Client: The target is a cupin domain-containing protein from Sphingomonadales. Its site mixes aromatic rings with acidic and basic side chains, so a minibinder has to cover greasy surface while accommodating both kinds of charge.

The target sequence is: MVDVVTDVASFRADEAWGGKRIATFGDTRTDLLWTDKPFHWHTNSADEVFVVLNGRVDMRYRDAGLEKRVWLEAGDMMVIRQGEEHVATPDGEVRLLIVASPAEKED

The starting binder is: MEELRKKILKRLYEKIKPKLENPDDTFGNTMITVEVDGEKYIVAVEEVVEDPNKYLLTVFVEDENGNPDEENEVFEEEISIEELEKIFKELEQ

The predicted pose of the binder on its target:
């Protein structure tokens, strides 16, 4: 059965950064999220692809100890590996696709 | 303190319990505001991908704009849903 997700620009959740798990492929999660509030500086326990579907995001991150920032517009994406510090700040409301998978081997 | 932590976790459980009963809802990466004793706190809830029964909670005082006050983190803790439920039941009197 094919699952279709439409009307993404009107999607909302009850809480900022909330949403729906639209698919799971093995250990990889794909989530549709909504937010109108910044997250906080953090690192992920997993590898992530952060895709902006609607709106835009001011992404601040640290690369080799230096703070950098980039605006991600609709259609843009960022690959954030485990342990990379970042904080996403939406400009108004945004809709995101988050693809997350356990980091490749450690231990 | 431990009393404040438990009150925050109780209020958090009250808000996420309905979401646990709905398989389509996700609360990983969710930011949830709770109020304890007239003060507002933001709980950032993040799934621990390697252990799907665990969540990393990072709790901040809410600033005047409704955002987490990064200079005022109250606590950070990995906790399971079972542990969270236990705390809720201890305070449910």
């Amino acid at each position: 059965m094919v699952d279709v997700v439409t009307d993404v620009a009107s999607f909302r959740a009850d809480e900022a950064w909330g949403g729906k798990r639209i698919a799971t492929f093995g250990d990889t999660r794909t989530d549709l999220l909504w937010t109108d509030k910044p997250f906080h500086w953090h690192t992920n326990s997993a590898d992530e692809v952060f895709v902006v579907l609607n709106g835009r995001v001011d992404m601040r991150y640290r690369d080799a100890g230096l703070e950098k920032r980039v605006w991600l517009e609709a259609g843009d994406m960022m690959v954030i590996r485990q342990g990379e510090e970042h904080v996403a700040t939406p400009d108004g409301e945004v809709r995101l696709l988050i693809v997350a998978s356990p980091a490749e081997k450690e231990d | 303190m431990e009393e404040l932590r438990k009150k925050i976790l109780k209020r958090l459980y009250e808000k996420i319990k309905p979401k646990l009963e709905n398989p389509d809802d996700t609360f990983g990466n969710t930011m949830i505001t709770v109020e304890v004793d007239g003060e507002k706190y933001i709980v950032a809830v993040e799934e621990v991908v390697e252990d799907p029964n665990k969540y990393l909670l990072t709790v901040f005082v809410e600033d005047e704009n409704g955002n987490p006050d990064e200079e005022n983190e109250v606590f950070e803790e990995e906790i399971s849903i079972e542990e969270l439920e236990k705390i809720f039941k201890e305070l449910e009197q």

Consultant: Every structure and outcome here is inferred from computational prediction, with nothing measured. Each mutant of the binder is compared with the reference, the best design up to that point.

Client: What is the net effect of lysine 15 to tyrosine, glutamate 47 to aspartate and asparagine 67 to aspartate?

Consultant: Essentially none is predicted, so the starting design stays. Tyr15 rests against the target's Glu15, which lysine only grazes, and Asp67 keeps the contact with target Pro38. Asp47 preserves salt bridges to target Arg21 and Arg29 while drawing back from the like-charged Asp31 beside them.

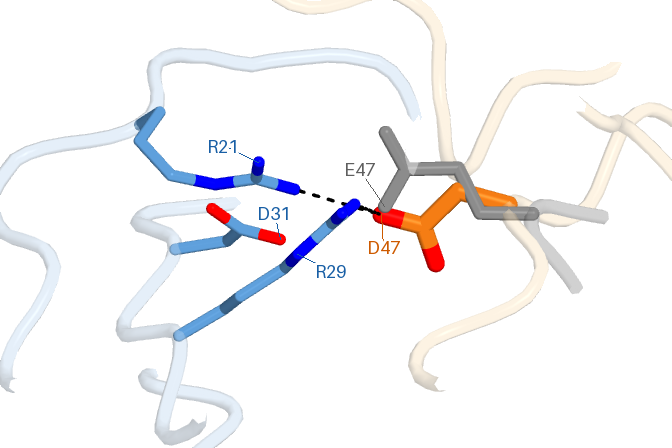
Glutamate 47 to aspartate, old side chain gray and new orange, with target Arg21, Arg29 and Asp31 in blue. Each close-up shows one of several predicted models, with close polar atoms joined by dashes; the discussion ignores those that don't recur across predictions.

Client: How would you classify lysine 19 to glutamine with alanine 44 to leucine?

Consultant: As strongly affinity-reducing in the prediction, with no reliable placement of the binder. In the reference, Lys19 pairs with target Asp14 and Ala44 sits against target Phe39. Either losing the charge or crowding the ring could be responsible.

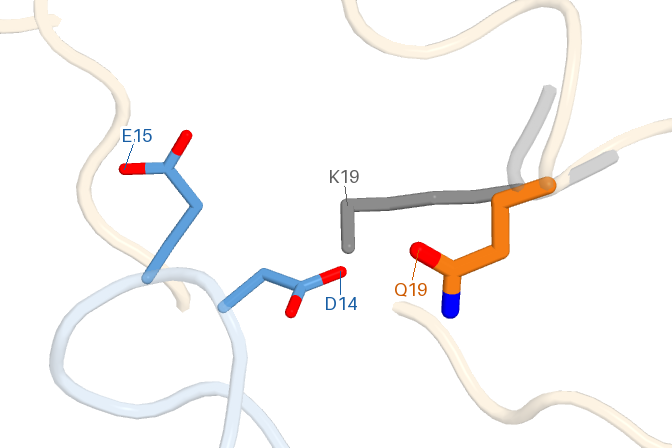
Lysine 19 to glutamine, overlaid on the reference pose, with target Asp14 and Glu15.

Client: Would lysine 15 to arginine with threonine 26 to serine bind better or worse?

Consultant: Better, as modelled, and this becomes the reference. Arg15 forms a salt bridge to target Glu15 that lysine lacks. Thr26 lies against target Gly19 and Lys20, whereas Ser26 leans on target Arg21. The new charge pair is a plausible cause, but neither mutation is tested alone.

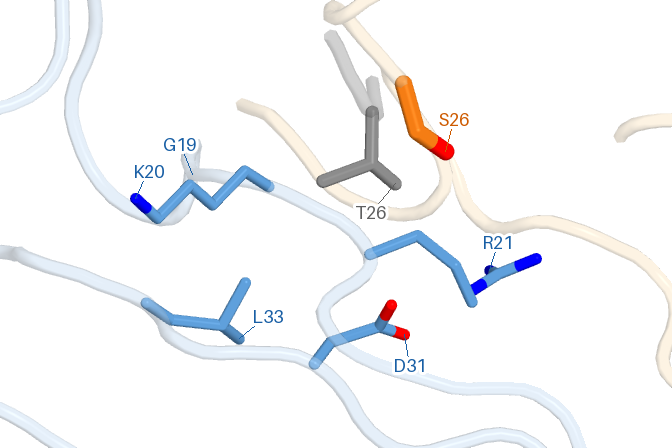
Threonine 26 to serine, with target Gly19, Lys20 and Arg21.

Client: Do lysine 19 to glutamate, serine 26 to aspartate and valine 48 to isoleucine give better affinity?

Consultant: No, far poorer predicted affinity, and the bound arrangement is uncertain. Glu19 would face target Asp14 with a like charge, and Asp26 would bring another acid near target Arg21 and Asp31. Repulsion is a reasonable guess, though a role for position 48, where valine just brushes target Ser45, remains possible.

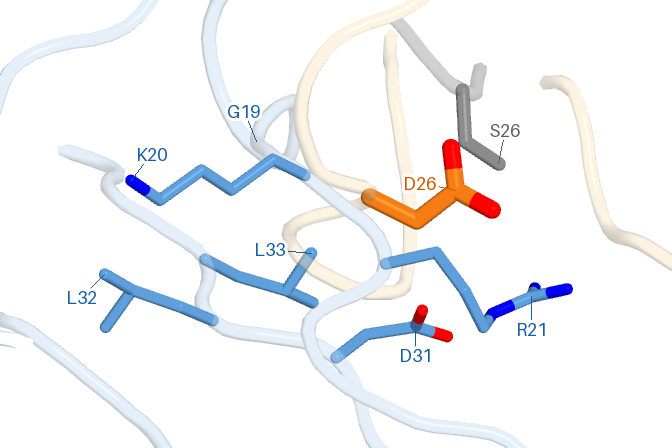
Serine 26 to aspartate, overlaid on the reference pose, with target Lys20, Arg21 and Asp31.

Client: Would binding suffer with arginine 15 to histidine, asparagine 29 to threonine and glutamate 50 to tryptophan?

Consultant: No, it is expected to hold steady, and the reference stands. His15 replaces the salt bridge to target Glu15 with a hydrogen bond, and Trp50 touches target Ser45 without glutamate's hydrogen bond. Thr29 gains contact with target Phe39, so gains and losses may cancel.

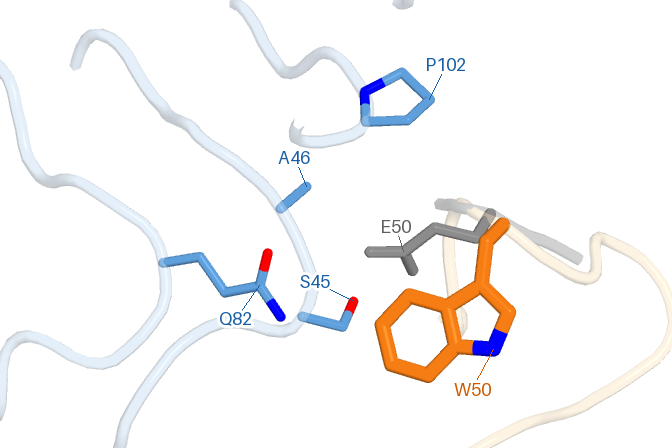
Glutamate 50 to tryptophan, with target Ser45, Ala46 and Pro102.

Client: Should glutamate 70 to isoleucine go into affinity maturation?

Consultant: No, it seems to undermine predicted binding. Glu70, in a binder loop, lies against target His40 and Trp41 and hydrogen-bonds to the latter's backbone. Isoleucine has no polar side-chain group and hardly reaches that histidine, which probably explains the loss.

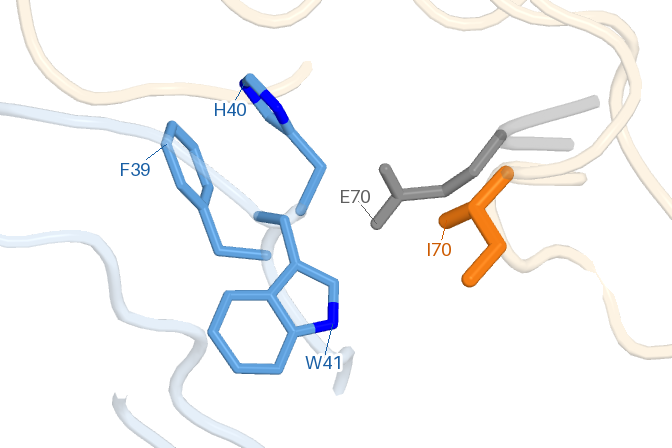
Glutamate 70 to isoleucine, with target Phe39, His40 and Trp41.

Client: What is the net effect of valine 49 to phenylalanine with glutamate 70 to tryptophan?

Consultant: A net gain in computed binding, and both are carried forward. Phe49 keeps valine's contacts with target Ala46, Ser101 and Pro102, adds Arg29 and Ala100, and makes a backbone hydrogen bond to Ser45. Trp70 covers target Pro38, Phe39, His40 and Val87 and bonds to the Phe39 backbone. Broad rings seem to suit these loops, though their separate contributions are unknown.

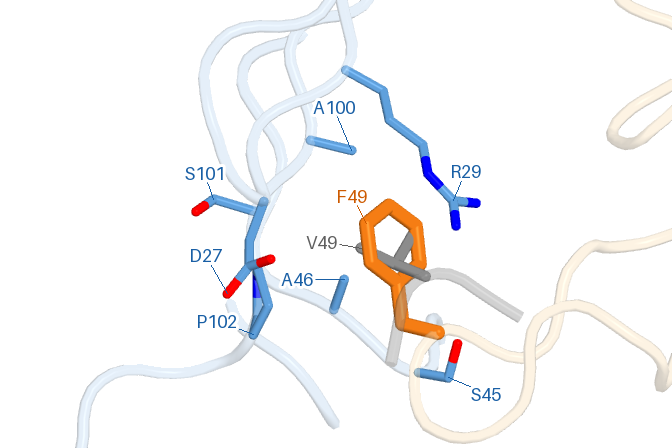
Valine 49 to phenylalanine, with target Arg29, Ser45, Ala46 and Pro102.

Client: How does isoleucine 32 to asparagine classify?

Consultant: Affinity-reducing, by prediction. Ile32, on the binder's first strand, presses against target Glu15, while asparagine scarcely meets it. Even glutamate has a hydrocarbon stem, which may favor a nonpolar neighbor.

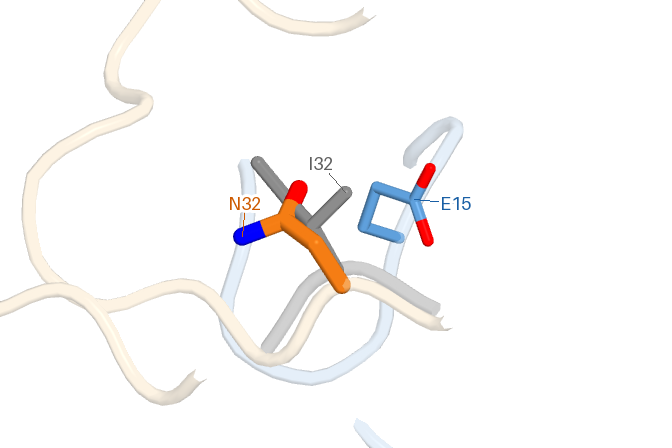
Isoleucine 32 to asparagine, with target Glu15.

Client: Is aspartate 24 to glutamine with proline 68 to aspartate better or worse?

Consultant: Worse than the reference, as modelled. Position 24 keeps its backbone bond to target Arg21, and position 68 still only skims target Pro38 and Phe39, so direct contacts explain little. Binder Glu46 does lose its hydrogen bond to target His42, and removing proline may loosen the loop.

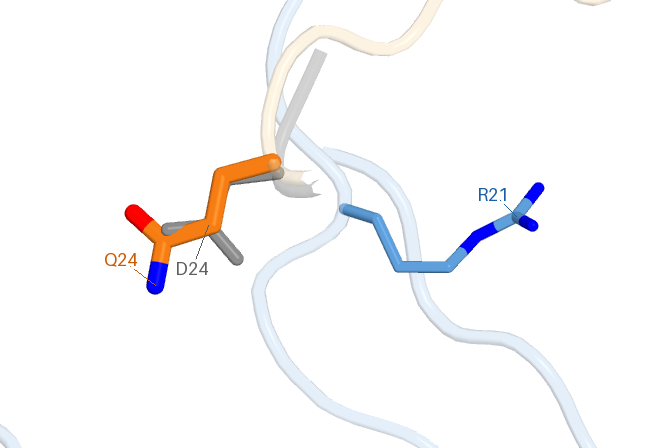
Aspartate 24 to glutamine, with target Arg21.

Client: Does methionine 31 to tyrosine improve affinity?

Consultant: No, predicted affinity is far poorer. Tyrosine retains methionine's backbone bond to target Ala16 and its packing with Trp17 and Phe39, and adds hydrogen bonds to target Pro38 and His40. However, binder Glu46 loses its bonds to target His40 and His42, and binder Phe49 its bond to target Ser45. The rigid ring may win local contacts by displacing other parts of the interface.

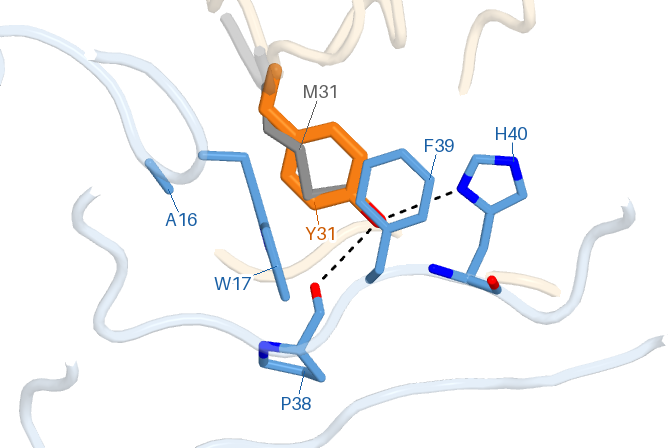
Methionine 31 to tyrosine, with target Trp17, Pro38, Phe39 and His40.

Client: Would threonine 30 to isoleucine make binding suffer?

Consultant: No, binding is actually expected to improve, and Ile30 joins the reference. Both residues touch target Glu15 and Gly18, but binder Asn29 now settles against target Phe39. Isoleucine may offer better nonpolar packing or steady the first strand.

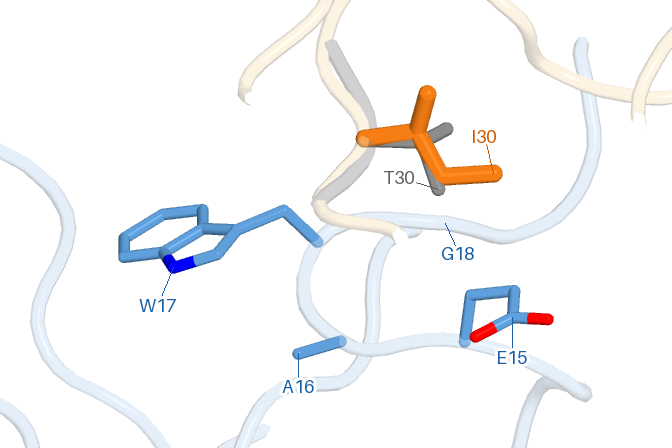
Threonine 30 to isoleucine, with target Glu15 and Gly18.

Client: Do isoleucine 32 to threonine, glutamate 46 to aspartate and valine 48 to serine belong in affinity maturation?

Consultant: No, together they severely undermine modelled binding. Thr32 adds a hydrogen bond to target Glu15, and position 48 remains marginal beside target Ser45. Glu46 bonds to both target His40 and His42, whereas the shorter aspartate reaches only the first. Binder Asn29 and Trp70 also slip off target Phe39. Lost reach may matter, but no single mutation can be blamed.

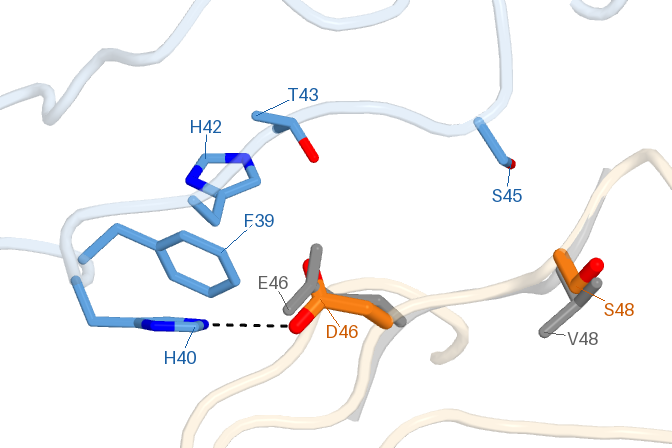
Glutamate 46 to aspartate and valine 48 to serine, with target His40, His42 and Ser45.

Client: What is the net effect of phenylalanine 60 to isoleucine?

Consultant: A net loss in predicted binding. Either side chain meets target His40 from the binder's third strand, but binder Trp70 trades contact with target Phe39 for Trp41. A flat ring may fit the histidine better and help position the binder's tryptophan.

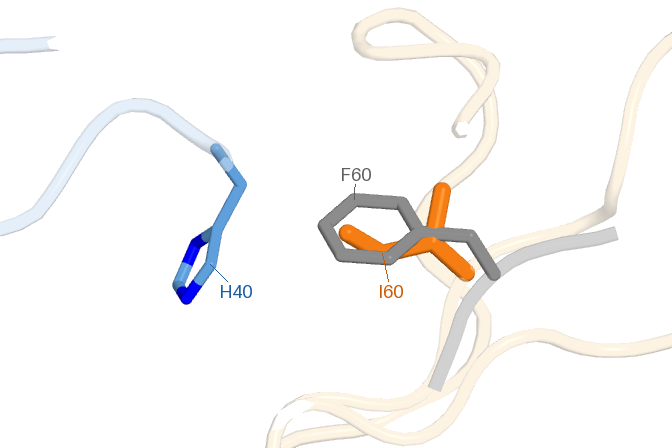
Phenylalanine 60 to isoleucine, with target His40.

Client: How would you classify glycine 28 to serine, asparagine 29 to histidine and asparagine 65 to lysine?

Consultant: Affinity-enhancing in the prediction, so all three enter the reference. His29 spans target Trp17, Leu33 and Phe39, where asparagine engages only the last. Ser28 lightly brushes target Arg21, Asp31 and Leu33, and position 65 has no consistent partner before or after. Fuller coverage of the hydrophobic patch may outweigh the backbone bonds lost to target Gly19 and Arg21, though the credit belongs to the set.

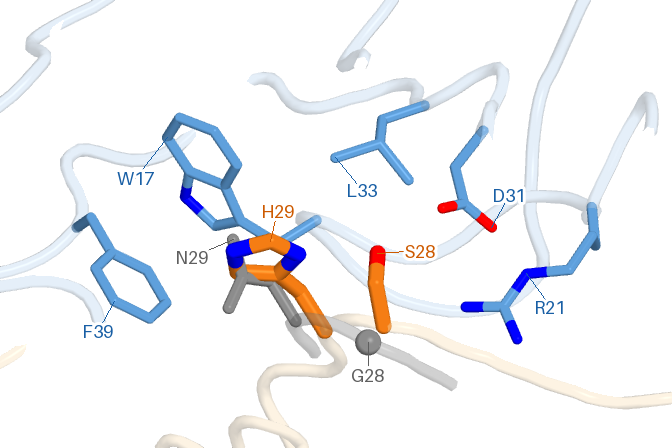
Asparagine 29 to histidine and glycine 28 to serine, with target Trp17, Arg21, Leu33 and Phe39.

Client: Would leucine 56 to isoleucine with asparagine 67 to aspartate bind better or worse?

Consultant: Worse, as computed. Position 56 makes no lasting target contact, and position 67 stays on target Pro38. Elsewhere, packing against target Ala16, Arg29 and Leu33 gives way while some polar contacts return, so the cause is unclear.

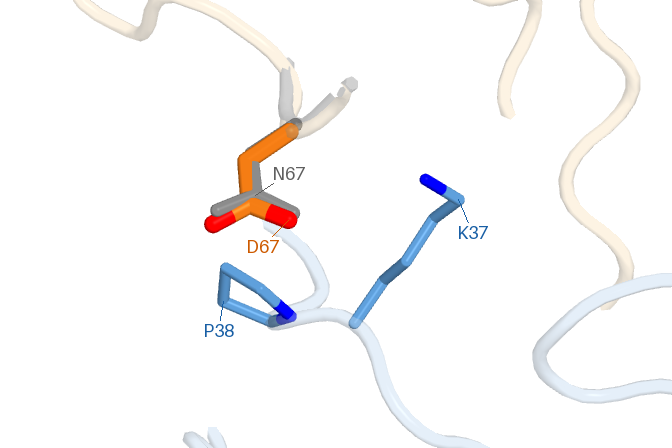
Asparagine 67 to aspartate, with target Lys37 and Pro38.

Client: Does asparagine 67 to aspartate alone give better affinity?

Consultant: No, poorer affinity is predicted. An acid near target Lys37 might look attractive, but no salt bridge appears, and it simply rests on target Pro38 as asparagine does. Binder Met31 loses packing with target Ala16, but the local contacts do not explain the decline.

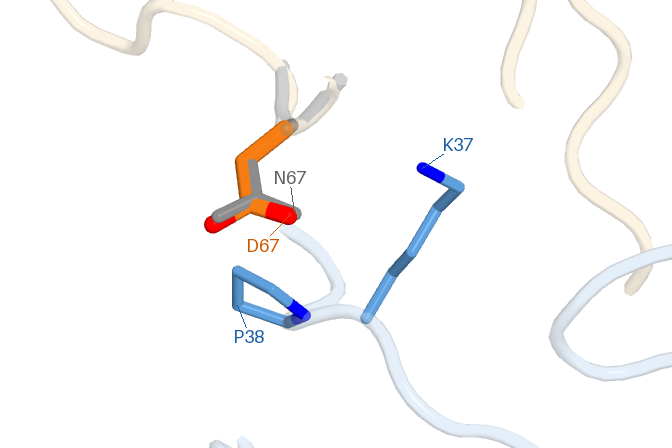
Asparagine 67 to aspartate on its own, with target Lys37 and Pro38.

Client: Would binding suffer if lysine 17 to arginine accompanied asparagine 67 to aspartate?

Consultant: No, it is expected to hold about steady, leaving the reference unchanged. Neither residue at binder position 17 reliably touches the target, and Asp67 remains on target Pro38. The aspartate's cost apparently depends on context, for reasons the contacts do not reveal.

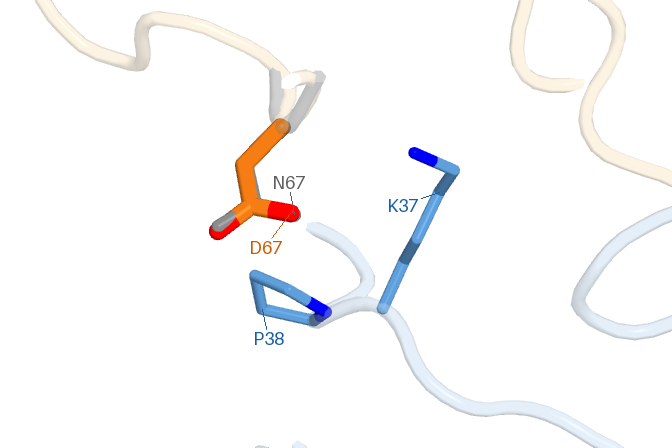
Asparagine 67 to aspartate in this double mutant, with target Lys37 and Pro38.

Client: Should tryptophan 70 to tyrosine go into affinity maturation?

Consultant: No, it appears to weaken predicted binding greatly. Tyrosine keeps the hydrogen bond to the target's Phe39 backbone and still touches Phe39 and His40, but gives up target Pro38 and Val87. The smaller ring probably cannot span this patch.

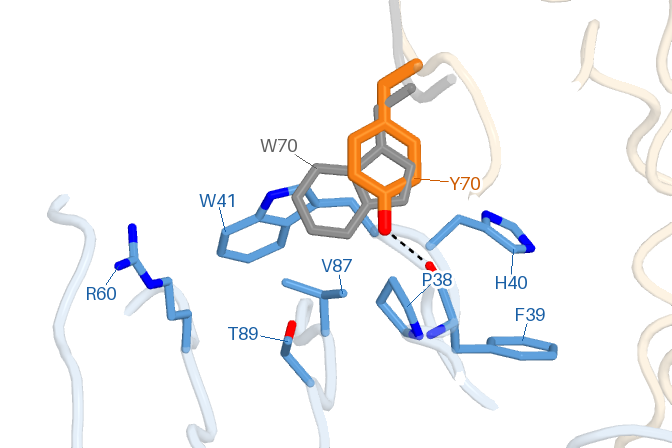
Tryptophan 70 to tyrosine, with target Pro38, Phe39, His40 and Val87.

Client: Which design comes out best overall?

Consultant: The one carrying Arg15, Ser26, Ser28, His29, Ile30, Phe49, Lys65 and Trp70. It is predicted to bind far better than the start, with a confidently modelled interface.

Its sequence is: MEELRKKILKRLYERIKPKLENPDDSFSHIMITVEVDGEKYIVAVEEVFEDPNKYLLTVFVEDEKGNPDWENEVFEEEISIEELEKIFKELEQ

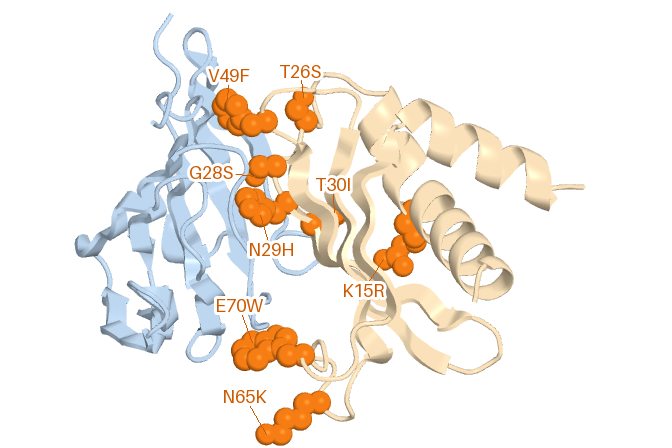
The final complex, target pale blue and binder pale orange, with side chains that differ from the start as orange spheres.

Client: What does this target want from a binder?

Consultant: The predictions favor broad, well-fitted coverage of the target's Trp17, Phe39 and His40. On the binder, that means flexible methionine at 31, phenylalanine at 60 and tryptophan at 70, with nonpolar isoleucines at 30 and 32 beside target Glu15. Combined mutations also support, less directly, rings at binder positions 29 and 49, arginine at 15, and a glutamate at 46 that reaches both target histidines. At 47, either acid can pair with the target's arginines.

They disfavor tyrosine at 31 or 70, isoleucine at 60 or 70, asparagine at 32 and, in most settings, aspartate at 67. Replacing binder Lys19, enlarging Ala44 or shortening Glu46 also looks risky, although each is seen only alongside other mutations. New contacts seem worthwhile only when the rest of the interface can accommodate them.